Designing a minibinder against a staphylococcal GNAT family acetyltransferase

Target sequence: MLETDRLLIVKPSFQYTQELFEIHSNISSTLYTPAGKHNTINDTKLMIEYWLADWNNFGYGYFLFLDKASNELIGSGGIKNIHLDQSKVLNLYYRLHPESTGYGYAYEAMQSIIEWIYSIVSKDLTMLIRTDKHNHKSIKLAEKLGFINDKKYDGYIAKDDIFYFRDR

Starting binder, 67 residues: MDEILKELLPKYKKLFKDGSDPYSLLKFFKELKEYGIDFSDEEIAEIAAEEFGITKDEAWMNLANFQ

Backbone model:
């Protein structure tokens, strides 16, 4: 568990399945999500199962962001081990409840997670944020977190995808 | 394991190609796991690249989309 000024950052659990489904089935919160919205609560359960398997395999993964005072779900995000060009990279992701956007929660959570992950993994692993070129909020956050666009990967996976990288 | 994989592939290839279910890749491997066949993410990416007409990098990004 990590803690910030306003957030508890905890491992995922099925306790929040309904709240996660509400976020992931919402059109506005999934506008730039490559996988689209969840159609049934079983899609959300499958996602949580997959997140928990990563934690079991690596000792890190995605988190839930909870409000400290209310324990309400603010959002989710974290780190997934992936490969790109046959090399290991750490994929970073976040998603907030629509009503929680605009309050700096994503920066607060992701900065804390980035600091934490560097205490437990090799310092030479590159971090990646992949986002849509029209998602200006995600771009500004990636830049604020010290990520730099590598134009070599513009459109590499999907035509509007752009890739932001950060070394330690 | 090869028989179960071959038996399930046509259904999930169709679902993946149609694009109507973004979780088709995970659902395929979850169904295999119910038959006792449990693949790592690396193995999933390799199988997806061989069978689903995408690159390994595309398979990894698909797995990363379950967020």
């Amino acid at each position: 568990m990590l803690e910030t000024d306003r957030l508890l950052i905890v491992k995922p659990s099925f306790q929040y399945t309904q709240e996660l489904f509400e976020i992931h089935s919402n059109i506005s919160s999934t506008l730039y999500t490559p996988a689209g919205k969840h159609n049934t609560i079983n899609d959300t359960k499958l996602m949580i199962e997959y997140w928990l398997a990563d934690w079991n395999n690596f000792g890190y993964g995605y988190f839930l962001f909870l409000d400290k005072a209310s324990n309400e779900l603010i959002g989710s995000g974290g780190i997934k081990n992936i490969h790109l060009d046959q090399s290991k990279v750490l994929n970073l992701y976040y998603r907030l409840h629509p009503e929680s956007t605009g309050y700096g929660y994503a920066y607060e959570a992701m900065q804390s997670i980035i600091e934490w992950i560097y205490s437990i993994v090799s310092k030479d692993l590159t971090m990646l944020i992949r986002t849509d070129k029209h998602n200006h909020k995600s771009i500004k956050l990636a830049e604020k977190l010290g990520f730099i666009n590598d134009k070599k990967y513009d459109g590499y996976i999907a035509k509007d995808d752009i890739f932001y990288f950060r070394d330690r | 394991m090869d028989e179960i994989l071959k038996e399930l592939l046509p259904k999930y290839k169709k679902l993946f190609k149609d694009g109507s279910d973004p979780y088709s890749l995970l659902k395929f491997f979850k169904e295999l796991k119910e038959y006792g066949i449990d693949f790592s993410d690396e193995e999933i990416a390799e199988i997806a690249a061989e069978e689903f007409g995408i690159t390994k990098d595309e398979a990894w990004m698909n797995l990363a989309n379950f967020q």

The site spanned a target helix bearing Asp43, Leu46, Met47 and Tyr50, strands bearing Tyr62, Ile82, Tyr93 and Arg130, and nearby loops. The starting binder laid its second helix against that helix, and its fourth helix and C-terminal tail against the strands.

All structures and binding outcomes here were computed, and none was measured. Each round made substitutions in the best binder so far, called the template, and was compared with it.

Round 1. Predicted affinity following Glu42Lys and Phe66Ala turned out lower. Phe66 had packed on target Tyr50 and hydrogen-bonded through its backbone to target Trp51, whereas alanine made no lasting contact. Position 42 lost only a glancing touch, but binder Asp41 also let go of Tyr50. Poorer coverage of that exposed ring may explain the decline. The starting binder remained the template.

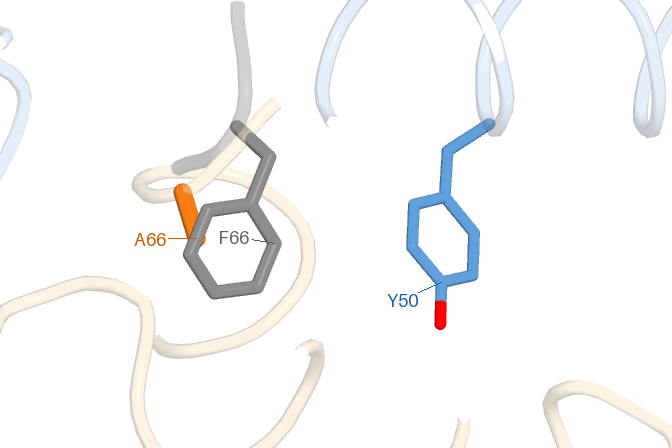
Phe66Ala beside target Tyr50, with the old side chain gray, the new one orange and target residues blue. These views use one predicted model apiece and draw its polar contacts as dashes; some don't hold up in repeat predictions, and the text doesn't count them.

Round 2. The sequence containing Tyr23Phe, Leu26Ile, Glu42Ala and Met61Trp was predicted to bind far more loosely, and was dropped. Without a hydroxyl, Phe23 lost the hydrogen bond to target His38. Ile26 kept target Tyr50 but lost Leu46, and Ala42 made no stable contact. Trp61 still lay in the hydrophobic patch around target Ile82, Ile157 and Phe163, but lost the backbone bond to Arg130, perhaps because of its bulk.

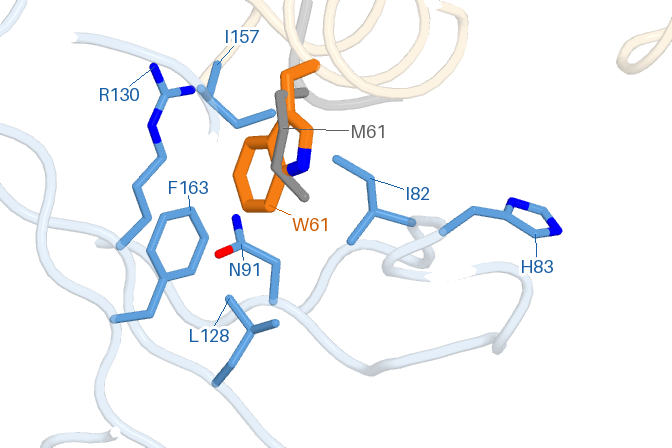
Met61Trp among target Ile82, Arg130, Ile157 and Phe163.

Round 3. Modelled binding strength for the Ser20Ala, Tyr23Arg, Leu26Ser and Gln67Ile variant seemed lower than for the template, which stood. Arg23 shifted to target Ala35 and Gly36, and Ser26 no longer reached target Leu46 or Tyr50, so polar replacements probably left the helix's greasy face uncovered. Ile67 packed on target Trp51 and Tyr62 but lost a backbone bond to His24. Position 20 had scarcely been in contact.

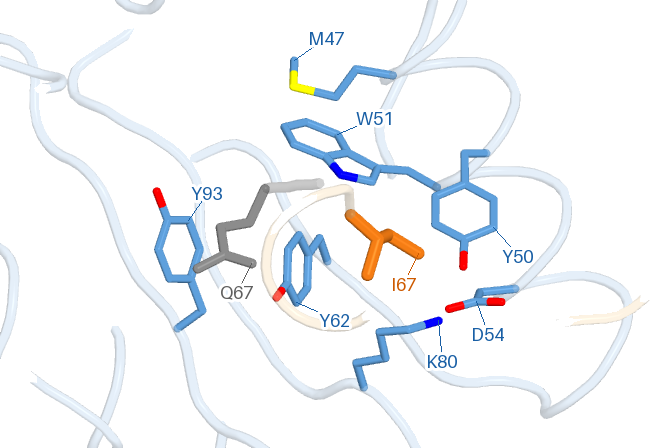
Gln67Ile with target Tyr50, Trp51, Tyr62 and Tyr93.

Round 4. Ala64Gly with Asn65Gln was computed to be strongly affinity-reducing, and was set aside. Gly64 gained a backbone hydrogen bond to target Tyr62. However, Asn65 had packed on target Pro34 and bonded to Arg130, and the longer glutamine found no steady partner in this pose. Binder Leu26 and Asp41 also lost contacts with the target helix, suggesting a disturbance beyond the tail.

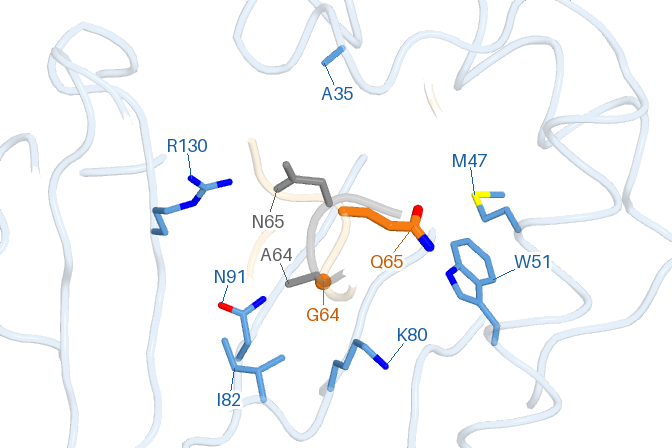
Ala64Gly and Asn65Gln near target Trp51, Lys80, Asn91 and Arg130.

Round 5. The Met61Phe and Leu63Ala variant bound much worse in the prediction, leaving the template unchanged. Phe61 kept most of methionine's packing but, like tryptophan, lost the backbone bond to target Arg130. A rigid ring may fit this patch less easily than an aliphatic chain. Position 63 only grazed the target before and after, while binder Asp41 again released target Tyr50.

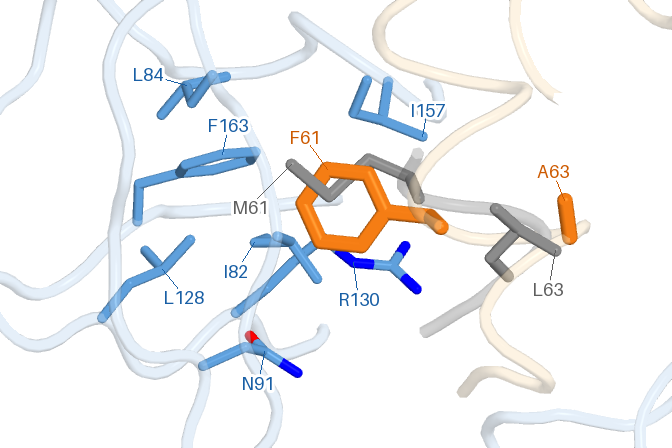
Met61Phe and Leu63Ala with target Ile82, Arg130, Ile157 and Phe163.

Round 6. Expected affinity following Leu26Met, Lys30Val, Asp41Asn and Gln67Ile turned out far lower, and none was kept. Lys30 had formed a salt bridge with target Glu49, and Asp41 one with target Lys80. The neutral replacements lost both, which probably outweighed a new hydrogen bond from Asn41 to target Asp54. Met26 lost target Leu46, and Ile67 moved from target Tyr62 and Tyr93 to Tyr50.

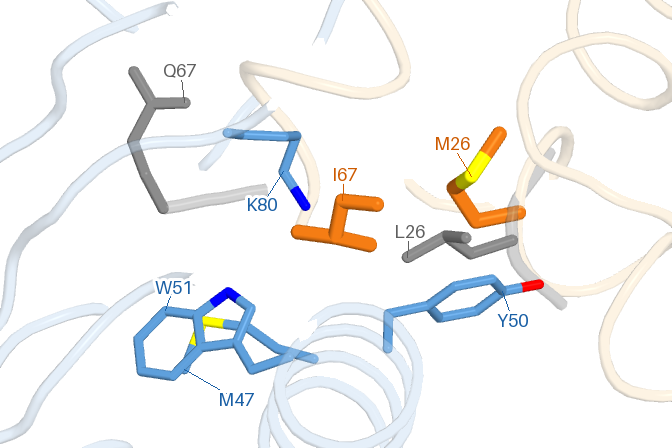
Gln67Ile and Leu26Met near target Met47, Tyr50 and Trp51, with the old binder overlaid on the new pose.

Round 7. The sequence containing Asp41Val and Gln67Val was predicted to bind far more loosely, and was discarded. It could not be placed reliably on the target, so its contacts were unknown. Valine can supply neither the salt bridge to target Lys80 nor the hydrogen bond to target Tyr50 that Asp41 had made, a plausible cause, although position 67 changed too.

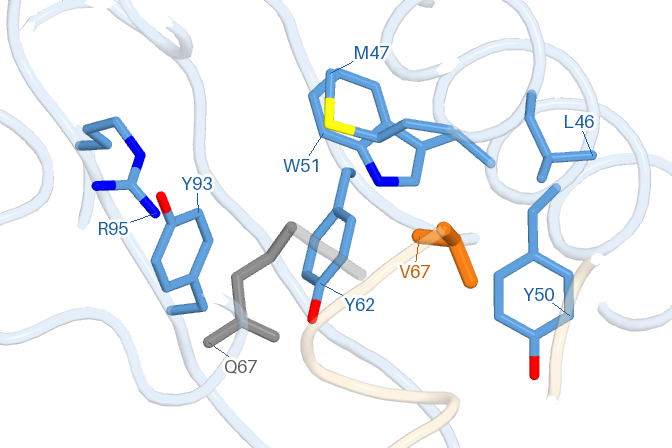
Gln67Val near target Trp51, Tyr62 and Tyr93, with the variant overlaid on the earlier design's pose.

Round 8. Computed binding strength for the Tyr23Leu and Gln67Pro variant seemed higher than for the template. Leu23 gave up the bond to target His38 and packed on Asp43 and Leu46. Pro67 left glutamine's site, packing on target Tyr94 and bonding through its backbone to Thr131, while binder Asn65 gained a hydrogen bond to target Trp51. Proline restricts the backbone and may have settled the tail in this new position. The variant became the template.

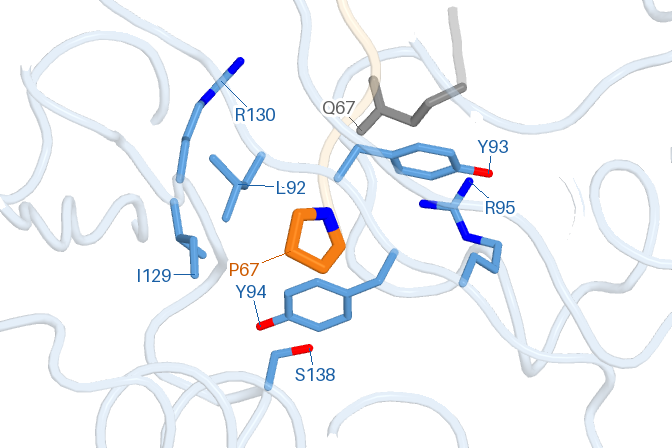
Gln67Pro with target Tyr94, Ile129, Arg130 and Ser138, the old binder overlaid on the new pose.

Round 9. Met61Leu, Ala64Gly and Asn65Gln together were modelled as strongly affinity-reducing, and were not adopted. Leu61 kept target Arg130, Ile157 and Phe163 but lost Ile82. Gly64 took over the backbone bonds to target Tyr62 and Asn91 from position 65, where glutamine left target Trp51, Tyr62 and Tyr93 for Arg130. Binder Phe66 swung toward the target helix and Pro67 lost target Tyr94, so the tail had apparently slipped.

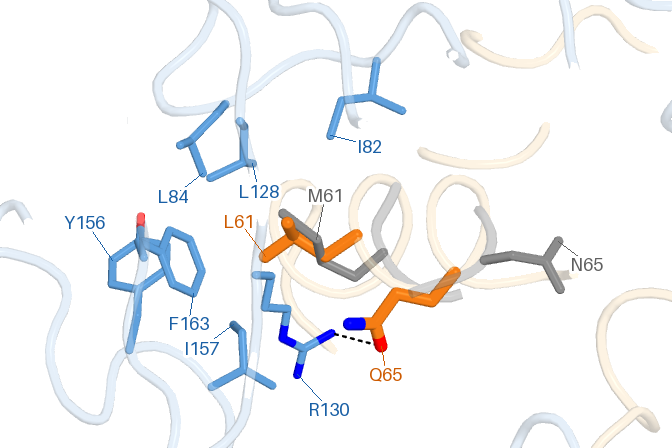
Asn65Gln and Met61Leu with target Ile82, Arg130, Ile157 and Phe163.

Round 10. The Trp60Phe, Phe66Glu and Pro67Trp variant was expected to bind much worse, and the template stood. Phe60 preserved packing on target Ile82 and His83. Glu66 and Trp67, however, only brushed the surface, losing backbone bonds to target Arg95 and Thr131, and binder Asn65 lost target Trp51. The displaced tail was the likelier cause.

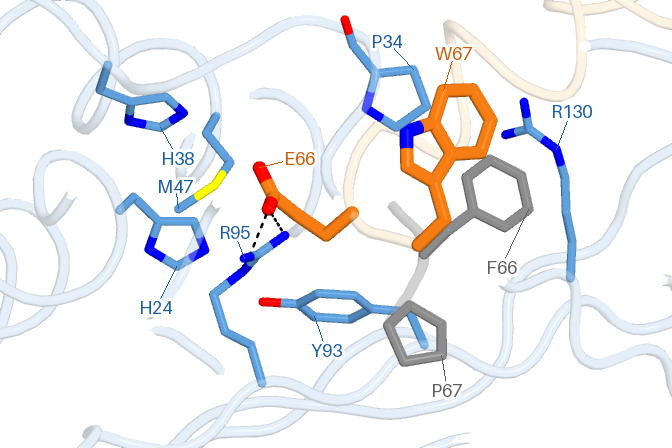
Pro67Trp and Phe66Glu near target Pro34, Tyr93, Arg95 and Arg130.

Round 11. Predicted affinity following Leu26Glu, Ile44Asp and Asp57Glu turned out far lower, with no trustworthy pose, and nothing was retained. Leu26 had covered target Leu46 and Tyr50, a poor setting for a charge. Asp57 had bonded to target Tyr156 and the Asp85 backbone, a geometry that a longer chain might spoil. Ile44 had made no regular contact, so an acid there may have disturbed the binder's own fold.

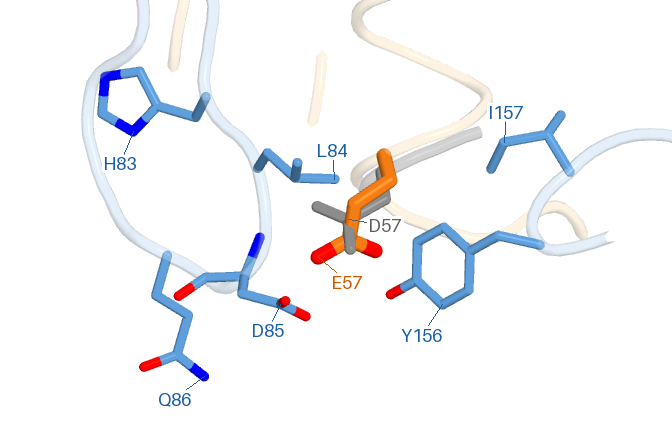
Asp57Glu near target Leu84, Asp85 and Tyr156, with the variant overlaid on the earlier design's pose.

Round 12. The sequence containing Ala64Gly and Pro67Ala bound more loosely in the model, and was dropped. Ala67 kept target Tyr94 and even added backbone bonds to Arg130 and Ser138. Gly64 lost packing on target Lys80, however, and binder Asn65 lost target Trp51. Extra bonds at the tip apparently did not compensate for a more flexible tail with a weaker hold in its middle.

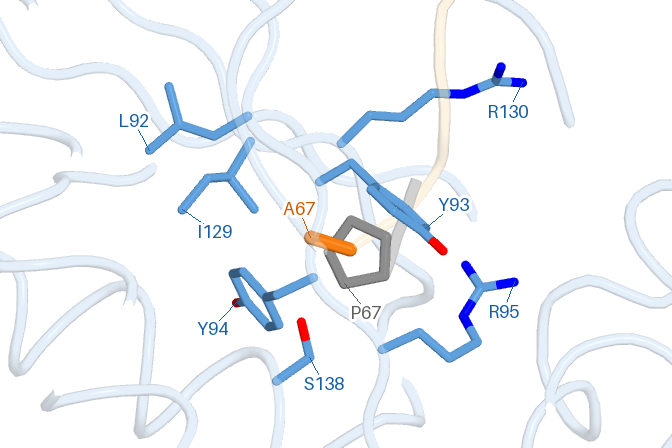
Pro67Ala with target Tyr94, Arg130 and Ser138.

Round 13. Predicted binding strength for the Ser20Asn, Met61Leu, Asn65Gln and Phe66Ser variant seemed higher than for the template, which it replaced. Asn20 kept a backbone bond to target Asn39, and Leu61 packed as in round 9. This time Gln65 stayed on target Trp51, Tyr62 and Tyr93. Ser66 shed the ring's packing but kept the backbone bond to target Arg95, and binder Pro67 gained target Ser138. Leu61 and Gln65 thus depended on context; perhaps the small serine or the retained Ala64 let the tail seat.

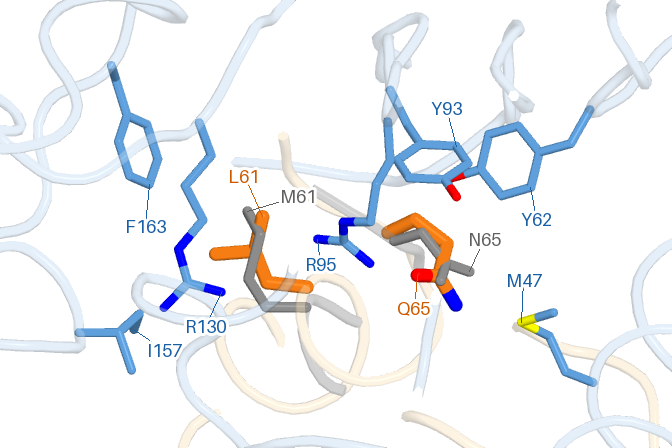
Asn65Gln and Met61Leu with target Tyr62, Tyr93, Arg130, Ile157 and Phe163.

Round 14. Leu23Ala, Asp41Asn, Glu58Gln and Ala64Glu together were computed to be strongly affinity-reducing, and were discarded. No dependable complex emerged, so explanations were tentative. Ala23 shortened a side chain that had packed on target Asp43 and Leu46, and Asn41 removed the charge facing target Lys80. Glu64 put a long acid where a methyl group had met target Asn91, while Gln58 altered the contact with target Ile157 only modestly in size.

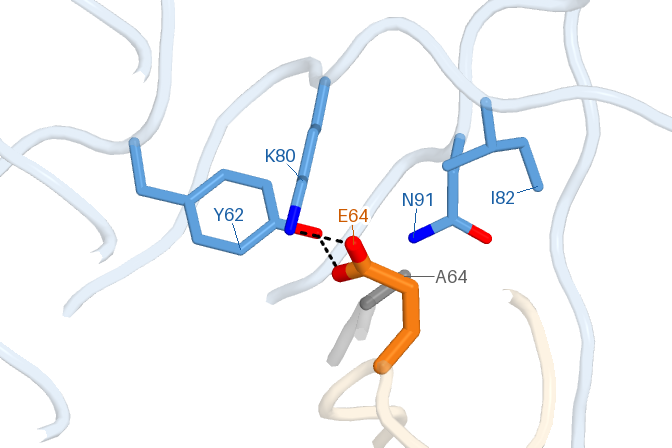
Ala64Glu near target Tyr62, Lys80, Ile82 and Asn91.

Round 15. The Pro22Phe, Phe29Met and Ala64Gly variant was predicted to bind better, and became the template. Pro22 had rested on the target loop from Ala35 to His38, whereas Phe22 packed on target Met47 and Tyr50. Met29 also reached Tyr50, which Phe29 had not. Gly64 made backbone bonds to target Tyr62 and Asn91, and binder Gln65 bonded to target Trp51. Since glycine had featured in three losing variants, fuller burial of the target helix was the likelier benefit.

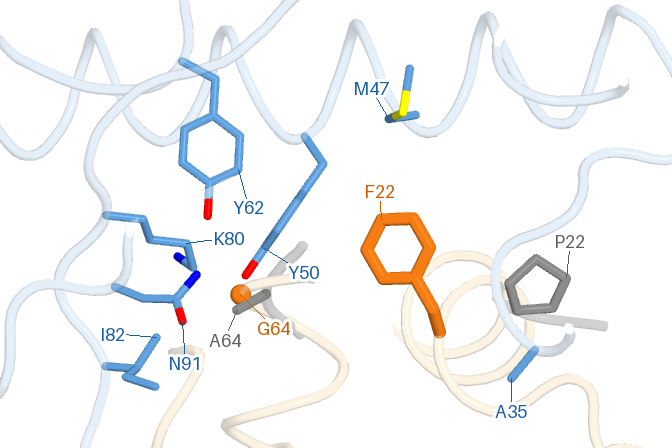
Pro22Phe and Ala64Gly with target Met47, Tyr50, Tyr62 and Asn91.

Round 16. Modelled affinity following Asp21Pro and Ala48Val turned out higher, and both were carried forward. Pro21 merely grazed target Ala35 and Val48 had no lasting contact, so direct contacts explained little. Proline often suits the start of a helix and may have steadied this one. Binder Asn20 gained target Ala35, and Gln65 packed on target Trp51, while Gly64 lost its backbone bonds.

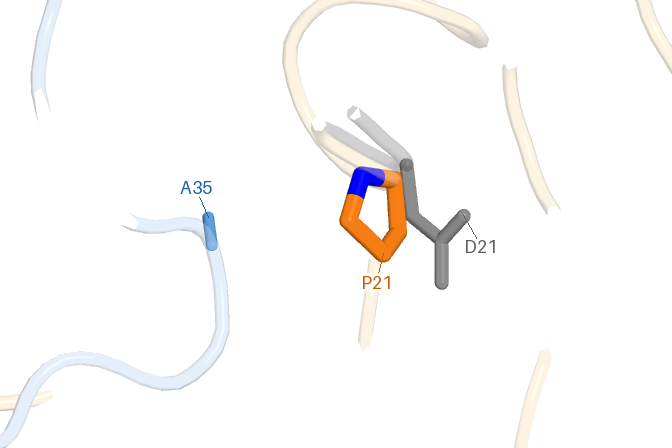
Asp21Pro beside target Ala35.

Round 17. The sequence containing Trp60Met, Leu63Phe and Pro67Gly was expected to bind more loosely, and was not kept. Met60 retained target Ile82 but lost His83, while Phe63 gained packing on target Tyr50. Gly67 exchanged proline's packing on target Tyr94, Ile129 and Ser138 for backbone bonds. As in round 12, position 65 lost target Trp51, again suggesting that proline helped hold the whole tail.

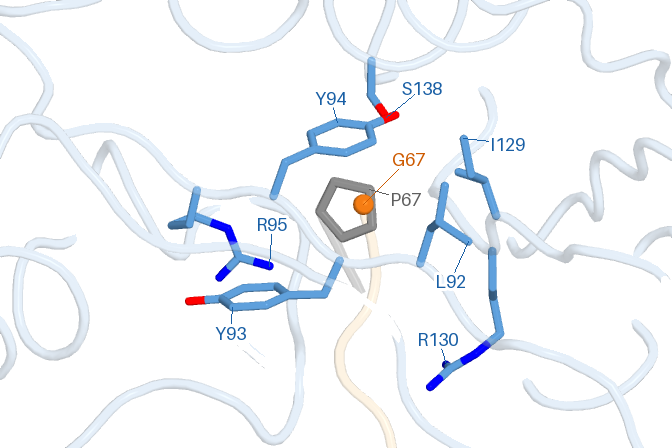
Pro67Gly with target Tyr94, Ile129, Arg130 and Ser138.

The best design came from round 16. It had a confidently modelled interface and was predicted to bind far better than the starting binder.

Final sequence: MDEILKELLPKYKKLFKDGNPFLSLLKFMKELKEYGIDFSDEEIAEIVAEEFGITKDEAWLNLGQSP

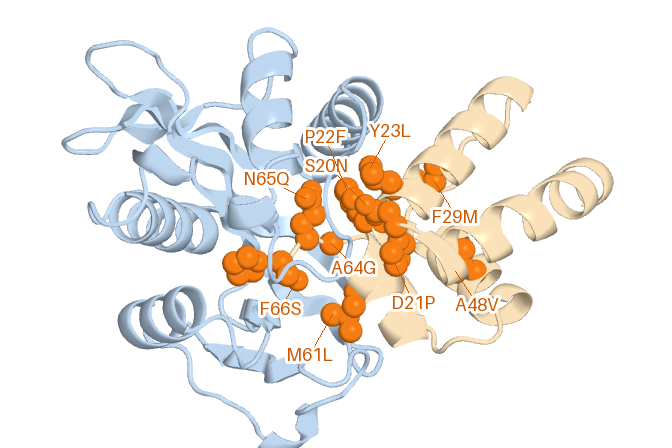
The final complex, with the target pale blue, the binder pale orange and side chains that differ from the start as orange spheres.

Substitutions always came in groups, so preferences at single positions were inferences. The predictions favored hydrophobic cover for the target helix around Leu46, Met47 and Tyr50, supplied by binder Phe22, Leu26 and Met29, with Leu23 alongside. They also favored keeping the binder's charges: Lys27 facing target Asp43, Lys30 facing target Glu49, and Asp41 facing target Lys80 and Tyr50.

Across the site, the predictions favored binder Asp57 bonding to target Tyr156, the large Trp60 ring on target Ile82 and His83, and an aliphatic residue at 61 against target Ile157 and Phe163. The preferred tail had a small residue at 64, an amide at 65 against target Trp51, Tyr62 and Tyr93, serine at 66 with its backbone bonded to target Arg95, and proline at 67 against target Tyr94. Changes to avoid, on the same predictions, were replacing Leu26, especially with a polar residue, neutralizing Asp41, putting a ring at 61, and giving up the terminal proline, even for extra backbone hydrogen bonds.